A binding site built mostly from beta strands poses a chemical problem: oily and polar groups lie side by side, and a binder must cover the first without stranding the second away from water. Here that surface belongs to a minor capsid protein, and the binder is a nanobody. All structures and binding effects below are computed, not measured.

The target sequence, possibly one domain of the protein: MQLSLYPKDPVNPTSITLNQKTATGQVGATKQLTASVEPSDADDKTVNWKSSADEVAKVDDTGLVTLVTAGHATITATTTNGLEATCAVTVSEAS

The starting nanobody: QVQLQESGGGLVQAGGSLRLSCTTSGRTSSIHAMSWFRQAPGEEREFVGAIIWSFDITYYADSVKGRFTISRDNAKNTFYLQMNSLKTEDTAVYYCAANTGGEGIYSADFVDYWGQGTQVTVSS

The two are predicted to dock like this:
């Protein structure tokens, strides 16, 4: 039996932004990225993190980036419905 | 809050080897990287090498690369510097260091905790 008591439609994410679009630092430093997913009442605000070059910059599941080797990498934060935001990371040699 | 203690220093002839140890205690979960620095008389502390704690990635100064090796024993909370093919210019006080911040690893200015140092003397 179908009732008129269907749950309200889910509130999907409509945008994702990062606290910064670029990051620079030397080998061995870290940079904390923070994702903001709108609207604030979206039902699924899970964010997945990836690096384009783990050998240059690694990112964990909290958005903490470790700068490993001089070079360039793009860190991408992605919502489960496919919205993306990126941070361009430049790692320089120390000394 | 983090205590570091070096051991293993001493007198060795050129071409010889030593292994330095650093034991860690206290709030070690805050450590981002462990490093070795050295200081010869009349000089500033000089970076020797480091390990990024969570990834076991090691870095070395050019002057020691290929001769020195960093390792760790998590079960013993111990961080090592294996020094091979020692030269007289390696003579210095060696310091164990810990960084809890994410500024970098190569500058003494980024170190949050220092050990007391252990003397390494390399004779010809």
């Amino acid at each position: 039996m179908q009732l008129s008591l269907y749950p309200k439609d889910p509130v999907n994410p409509t945008s994702i932004t990062l606290n910064q679009k670029t990051a620079t630092g030397q080998v061995g430093a870290t940079k904390q990225l923070t994702a903001s997913v709108e609207p604030s009442d979206a039902d699924d605000k899970t964010v997945n993190w990836k690096s384009s070059a783990d050998e240059v910059a690694k990112v964990d599941d909290t958005g903490l980036v470790t700068l490993v080797t001089a070079g360039h990498a793009t860190i991408t934060a992605t919502t489960t419905n496919g919205l993306e935001a990126t941070c361009a990371v430049t790692v320089s040699e120390a000394s | 809050q983090v205590q570091l203690q070096e051991s293993g220093g001493g007198l060795v002839q050129a071409g010889g080897s030593l292994r330095l140890s650093c034991t860690t205690s206290g709030r070690t979960s805050s450590i981002h990287a462990m490093s070795w620095f050295r200081q010869a008389p009349g000089e500033e502390r000089e970076f020797v090498g480091a390990i990024i704690w969570s990834f076991d990635i090691t870095y070395y100064a050019d002057s020691v690369k290929g001769r020195f090796t960093i390792s760790r024993d998590n079960a013993k909370n111990t961080f090592y510097l294996q020094m091979n093919s020692l030269k007289t210019e390696d003579t210095a006080v060696y310091y164990c260091a810990a960084n809890t911040g994410g500024e970098g690893i190569y500058s003494a200015d980024f170190v949050d905790y220092w050990g007391q140092g252990t003397q390494v003397t390399v004779s010809s």

Numbering runs sequentially along each chain rather than following an antibody scheme. At the start, the binder's CDR2 loop sets Phe55, Ile57 and Tyr59 against the target's Lys58, Thr66, Val68 and Val27. His32 in CDR1 and Gly102 in CDR3 hydrogen-bond to the target backbone, while CDR3's Ile105 and Tyr106 touch target Gly28 and Ala94. Each variant makes one mutation in the parent sequence, the best binder design so far, and only improvements are carried forward.

Is the E103G variant predicted to bind more strongly than the starting nanobody? No, more weakly. Glu103 in CDR3 only grazes target Gln26 and Ala29, yet with glycine there the binder cannot be placed reliably. Such faint contacts do not explain the loss.

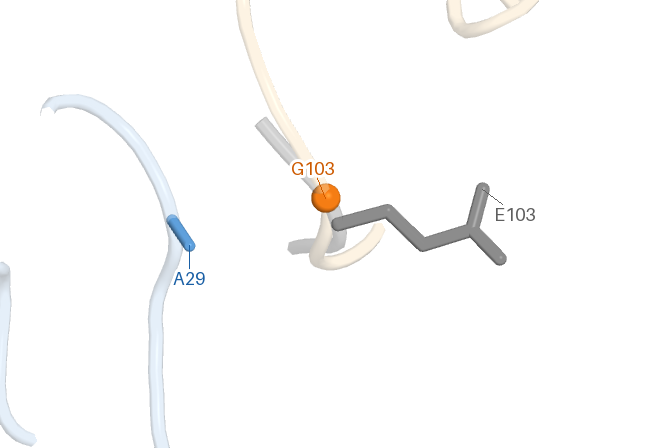
E103G near target Ala29, with the old side chain gray, the new one orange and target residues blue, as in all the close-ups. In every panel, a dashed line is a polar contact in that particular model; the description keeps to bonds found in a majority of the models.

Suppose G102M were present: would the modelled binder be poorer? Yes, poorer. The binder's Gly102 bonds backbone to backbone with target Thr30, and the methionine variant has no dependable fit. So close an approach may leave little room for a side chain.

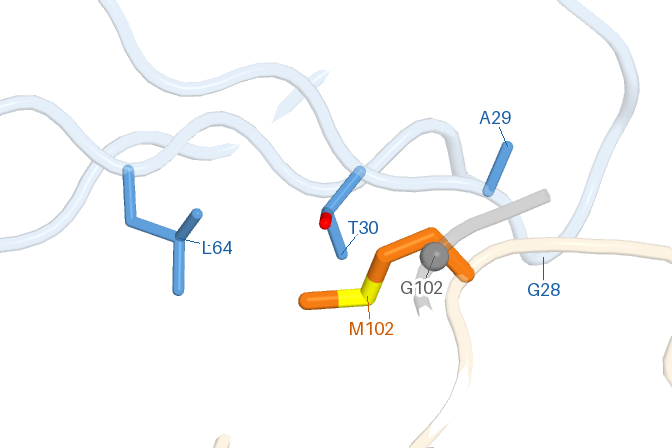
G102M beside target Gly28, Ala29, Thr30 and Leu64.

How does F110Y change predicted affinity? It raises it. Phe110 in CDR3 hardly reaches target Gln26, whereas tyrosine, with its added hydroxyl, hydrogen-bonds to it. The binder's Gly102 also gains a further backbone hydrogen bond to target Thr30, suggesting a better-seated loop. Tyr110 joins the parent sequence.

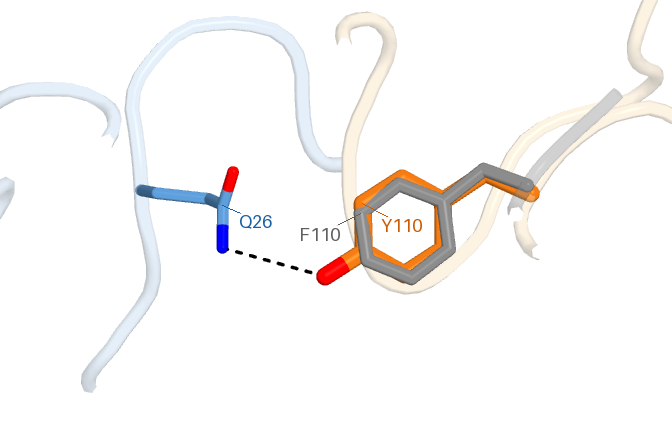
F110Y beside target Gln26.

Does G102A hurt or help computed binding? It hurts badly. The binder's Gly102 holds target Thr30 through its backbone, and adding just a methyl group leaves the complex uncertain. Either space is very tight or the loop needs backbone angles that favor glycine.

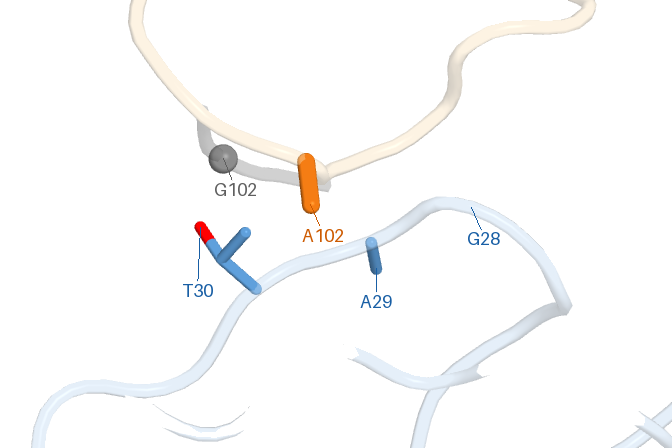
G102A laid onto the parent's pose, near target Gly28, Ala29 and Thr30.

Is Y59R predicted to improve on the parent sequence? No, it is a large step backward. The binder's Tyr59 rests on target Val27 and hydrogen-bonds to the backbone of target Val68. Arginine yields no trustworthy arrangement, perhaps because a flexible, charged chain is a poor partner for valines.

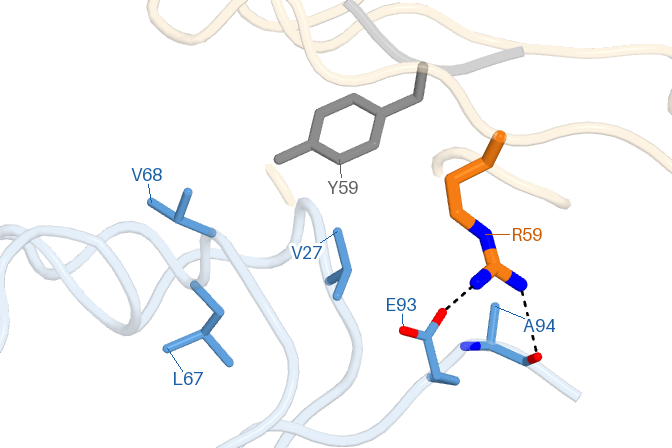
Y59R among target Val27, Leu67, Val68, Glu93 and Ala94.

Where does G102L stand against the parent sequence in predicted binding? Far behind. Glycine's bonds to target Thr30 again give way to an unsettled complex. Since methionine, alanine and leucine all lose, the trouble is probably having a side chain here at all.

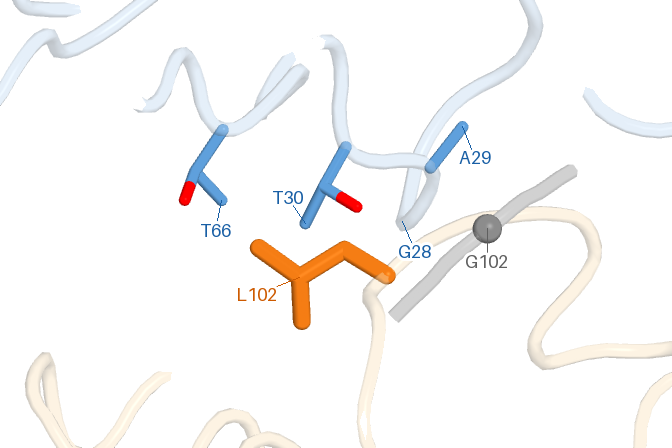
G102L laid onto the parent's pose, near target Gly28, Ala29, Thr30 and Thr66.

Is the I57W variant a stronger binder in the model? No, a much weaker one. Ile57 in CDR2 nestles against target Lys58 and Val68, while the tryptophan variant finds no clear placement. Its broad ring may be too large for the space.

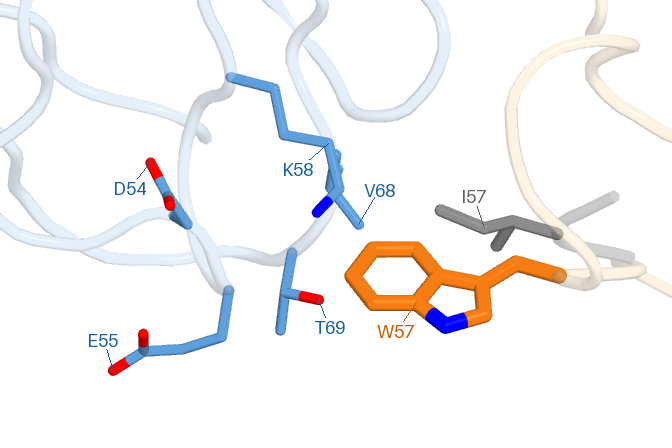
I57W laid onto the parent's pose, near target Asp54, Glu55, Lys58, Val68 and Thr69.

With F55M, would we expect a poorer binder? Yes, far poorer. The binder's Phe55 lies against target Lys58 and Thr66, and methionine leaves the docking in doubt. Both side chains are oily, so the ring's flat, rigid face is probably what suits the carbon-rich parts of lysine and threonine.

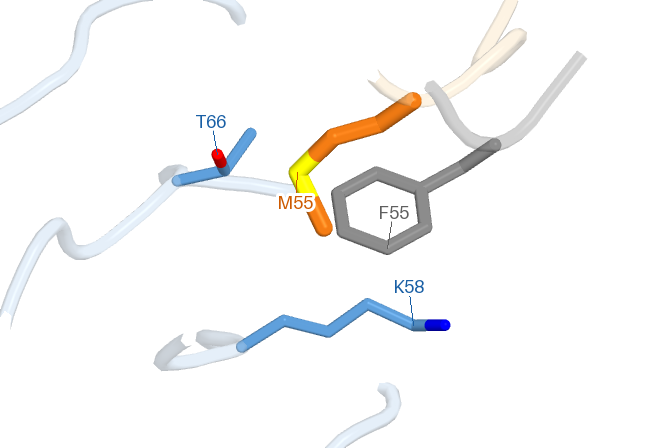
F55M beside target Lys58 and Thr66.

What does Y106R do to computed affinity? It lowers it sharply. Tyr106 in CDR3 leans on target Ala94, but no reliable complex emerges with arginine. Alanine's methyl group offers a charge nothing to pair with, which may account for the loss.

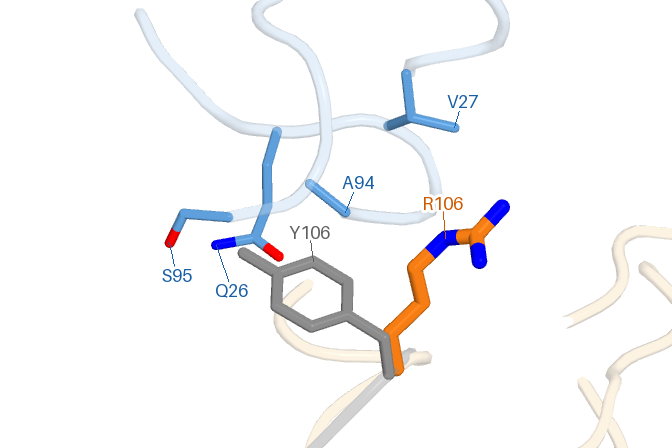
Y106R laid onto the parent's pose, near target Gln26, Val27, Ala94 and Ser95.

Does Y110D hurt or help predicted binding? It hurts greatly. The binder's Tyr110 hydrogen-bonds to target Gln26, and with aspartate the binder's position becomes uncertain. Aspartate can accept hydrogen bonds, but it is likely too short to stand in for tyrosine, and it swaps a ring for a charge.

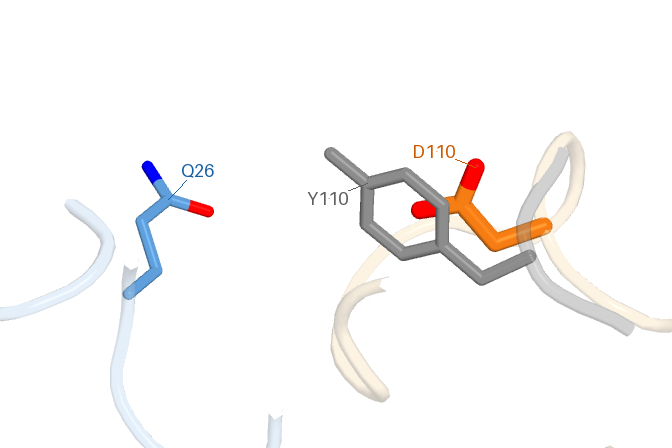
Y110D beside target Gln26.

Is Y106W expected to be an improvement? No, a big step back. The binder's tyrosine contacts target Ala94, whereas tryptophan gives no convincing fit. Being aromatic is apparently not enough, and the larger ring may crowd its neighbors.

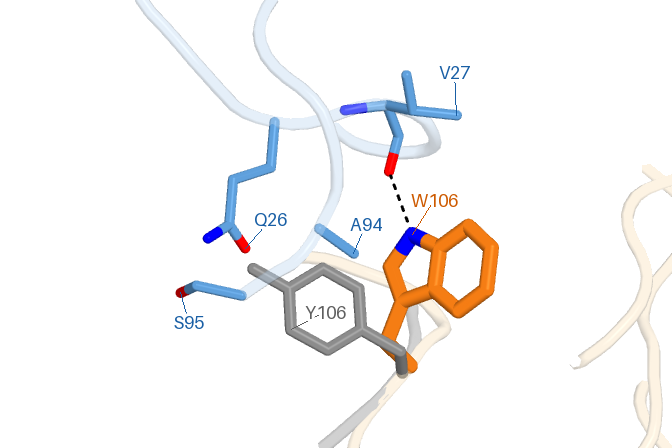
Y106W among target Gln26, Val27, Ala94 and Ser95.

Where does G101P stand relative to the parent sequence in modelled binding? Ahead of it. Gly101 in CDR3 merely brushes target Thr30, while proline presses against both Thr30 and Leu64 of the target. Its ring adds nonpolar surface and may also steady the loop next to the binder's Gly102. Pro101 is carried forward.

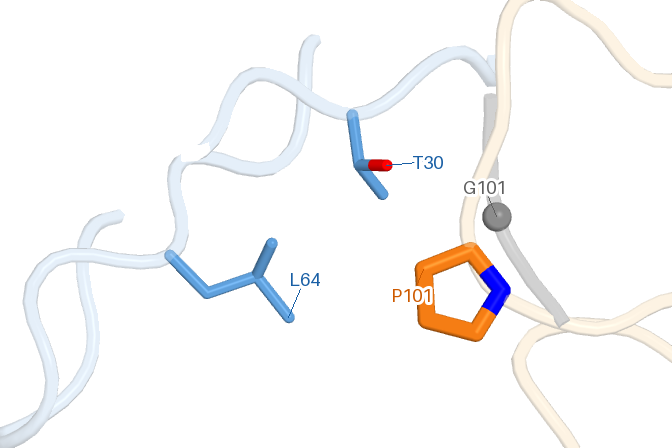
G101P beside target Thr30 and Leu64.

Is P101E predicted to bind more strongly than this new parent sequence? No, far more weakly. Proline's fit against target Thr30 and Leu64 is replaced by a complex that cannot be modelled with confidence. Glutamate probably loosens the loop and brings a charge toward an oily leucine.

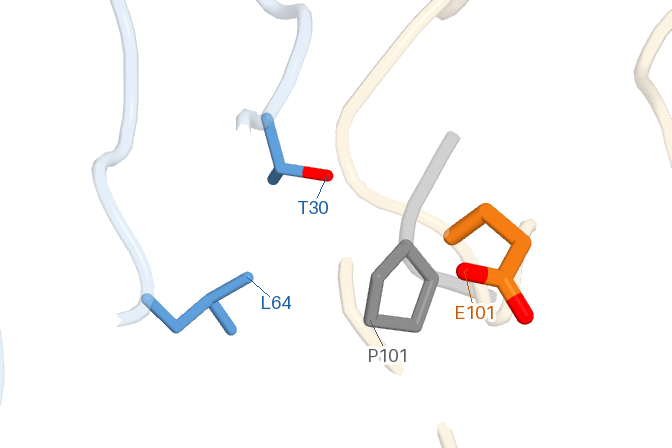
P101E laid onto the parent's pose, near target Thr30 and Leu64.

Suppose the binder carried Y106P: would its computed binding be poorer? Yes, by a wide margin. The ring that meets target Ala94 is gone, and no clear binding mode remains. Proline has little reach and may bend this part of CDR3 unfavorably.

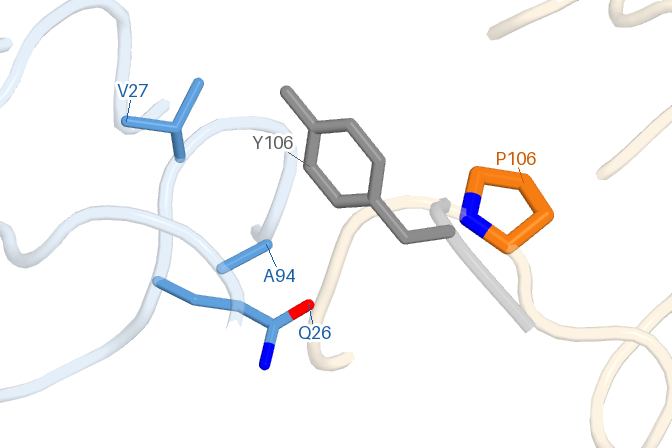
Y106P laid onto the parent's pose, near target Gln26, Val27 and Ala94.

How does E103G change predicted affinity now that Pro101 and Tyr110 are in the binder? It lowers it steeply. In this parent sequence Glu103 forms a salt bridge with target Lys31, whereas glycine only skims target Ala29. Losing that charge pair plausibly explains why the same mutation costs more than before.

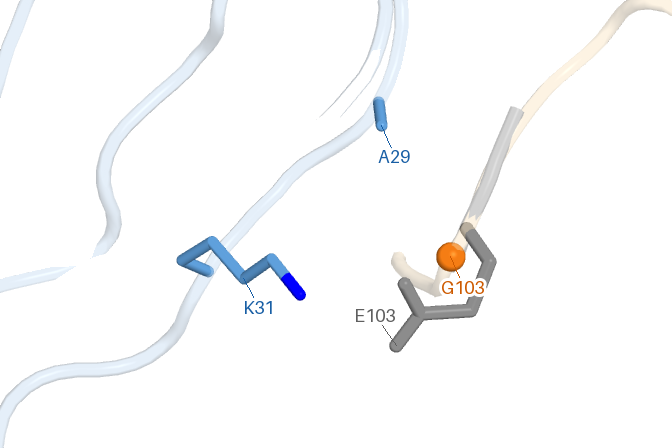
E103G beside target Ala29 and Lys31.

Does H32Y hurt or help binding in the model? It hurts. His32 in CDR1 hydrogen-bonds to the backbone of target Gly28 and touches target Thr30. Tyrosine keeps these, adds a bond to the backbone of target Ala29, and lies against target Gly28 and Thr66. The contacts do not explain the decline, a reminder that more of them need not mean a better design.

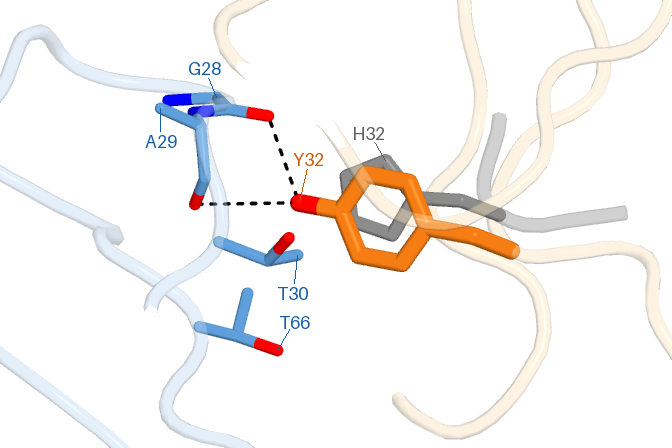
H32Y among target Gly28, Ala29, Thr30 and Thr66.

Is Y59H a predicted improvement on the parent sequence? No, a major setback. Like the binder's tyrosine, histidine touches target Val27 and hydrogen-bonds to the backbone of target Val68, so the contacts give no reason. A smaller, more polar ring may simply make them less well.

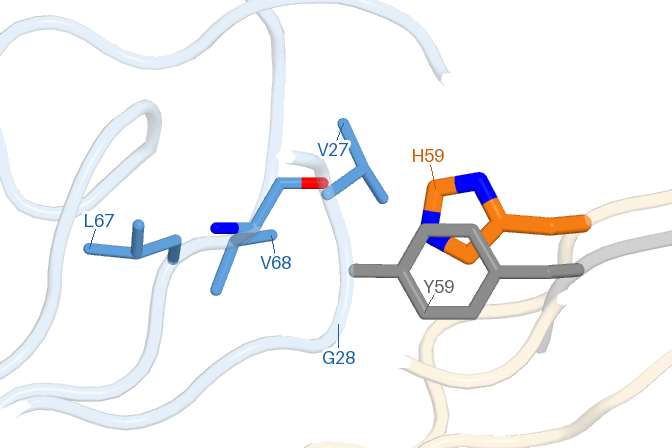
Y59H among target Val27, Gly28, Leu67 and Val68.

Where does Y106F fall in computed binding? Ahead of the parent sequence. Phenylalanine keeps tyrosine's contact with target Ala94 and also meets target Val27, suggesting that the ring settles better among these nonpolar residues without its hydroxyl. The hydrogen bond from the binder's Tyr110 to target Gln26, which had lapsed in the parent's model, returns. Phe106 is kept.

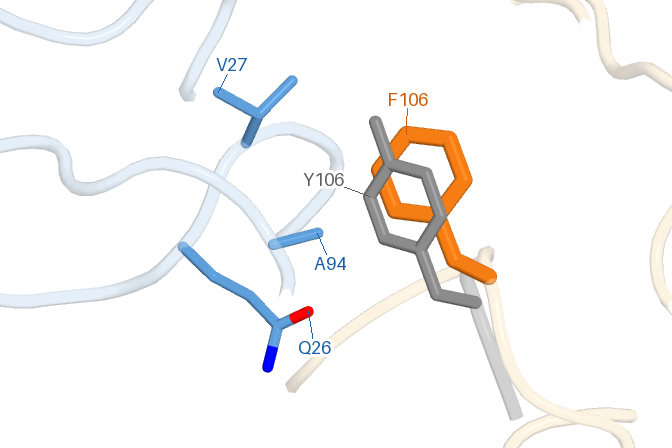
Y106F beside target Gln26, Val27 and Ala94.

Is the F55W variant predicted to be a stronger binder than the parent sequence? Yes, stronger. Tryptophan retains phenylalanine's contacts with target Lys58 and Thr66, extends across target Val59 and Asp60, and hydrogen-bonds to Thr66. This stretch of strand seems to suit a wider ring that also carries an NH donor. Trp55 is kept.

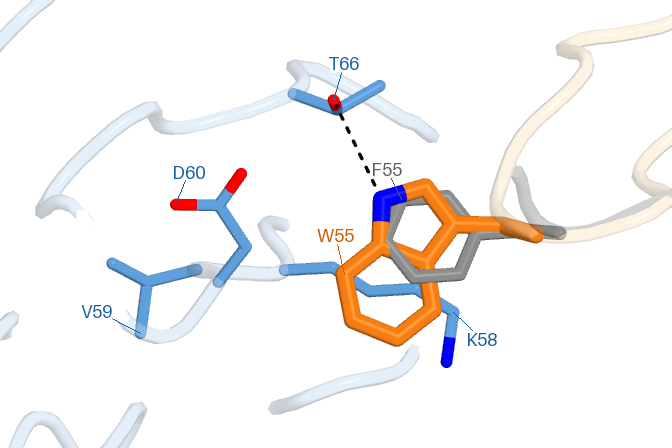
F55W beside target Lys58, Val59, Asp60 and Thr66.

The best design overall is F55W/G101P/Y106F/F110Y. It is predicted to bind far better than the starting nanobody, and its interface is modelled with confidence.

Its sequence: QVQLQESGGGLVQAGGSLRLSCTTSGRTSSIHAMSWFRQAPGEEREFVGAIIWSWDITYYADSVKGRFTISRDNAKNTFYLQMNSLKTEDTAVYYCAANTPGEGIFSADYVDYWGQGTQVTVSS

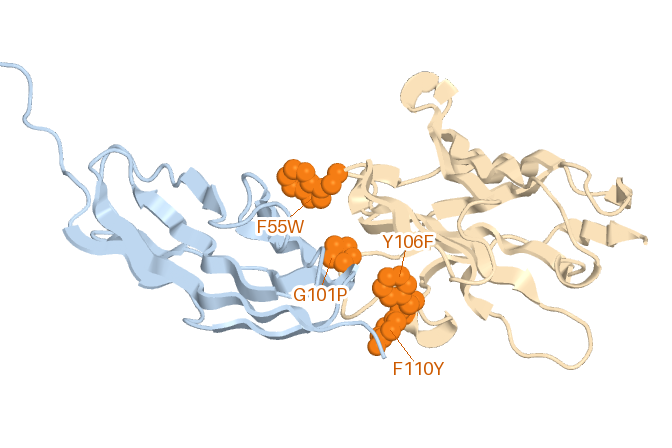
The final complex, with the target pale blue, the binder pale orange and the side chains of F55W/G101P/Y106F/F110Y as orange spheres.

For this target, the predictions favor a CDR3 that runs tight against target Thr30: proline at binder position 101 to reach target Leu64, glycine at 102 for backbone hydrogen bonds, and glutamate at 103, which can pair with target Lys31. Further along the loop, they favor a plain phenyl ring at 106 against target Val27 and Ala94, and tyrosine at 110 to bond with target Gln26. The binder's Ile105 also touches target Gly28, though no variant tests it.

In CDR2 they favor broad tryptophan at 55, compact isoleucine at 57 and tyrosine at 59, and in CDR1 histidine over tyrosine at 32. They disfavor a side chain at binder position 102, extra bulk at 57 or 106, loss of the aromatic ring at 55 or 106, and the charged replacements tried at 59, 101, 106 and 110. Ring size is best judged position by position, since the tryptophan that improves predicted binding at 55 sharply weakens it at 57 and 106.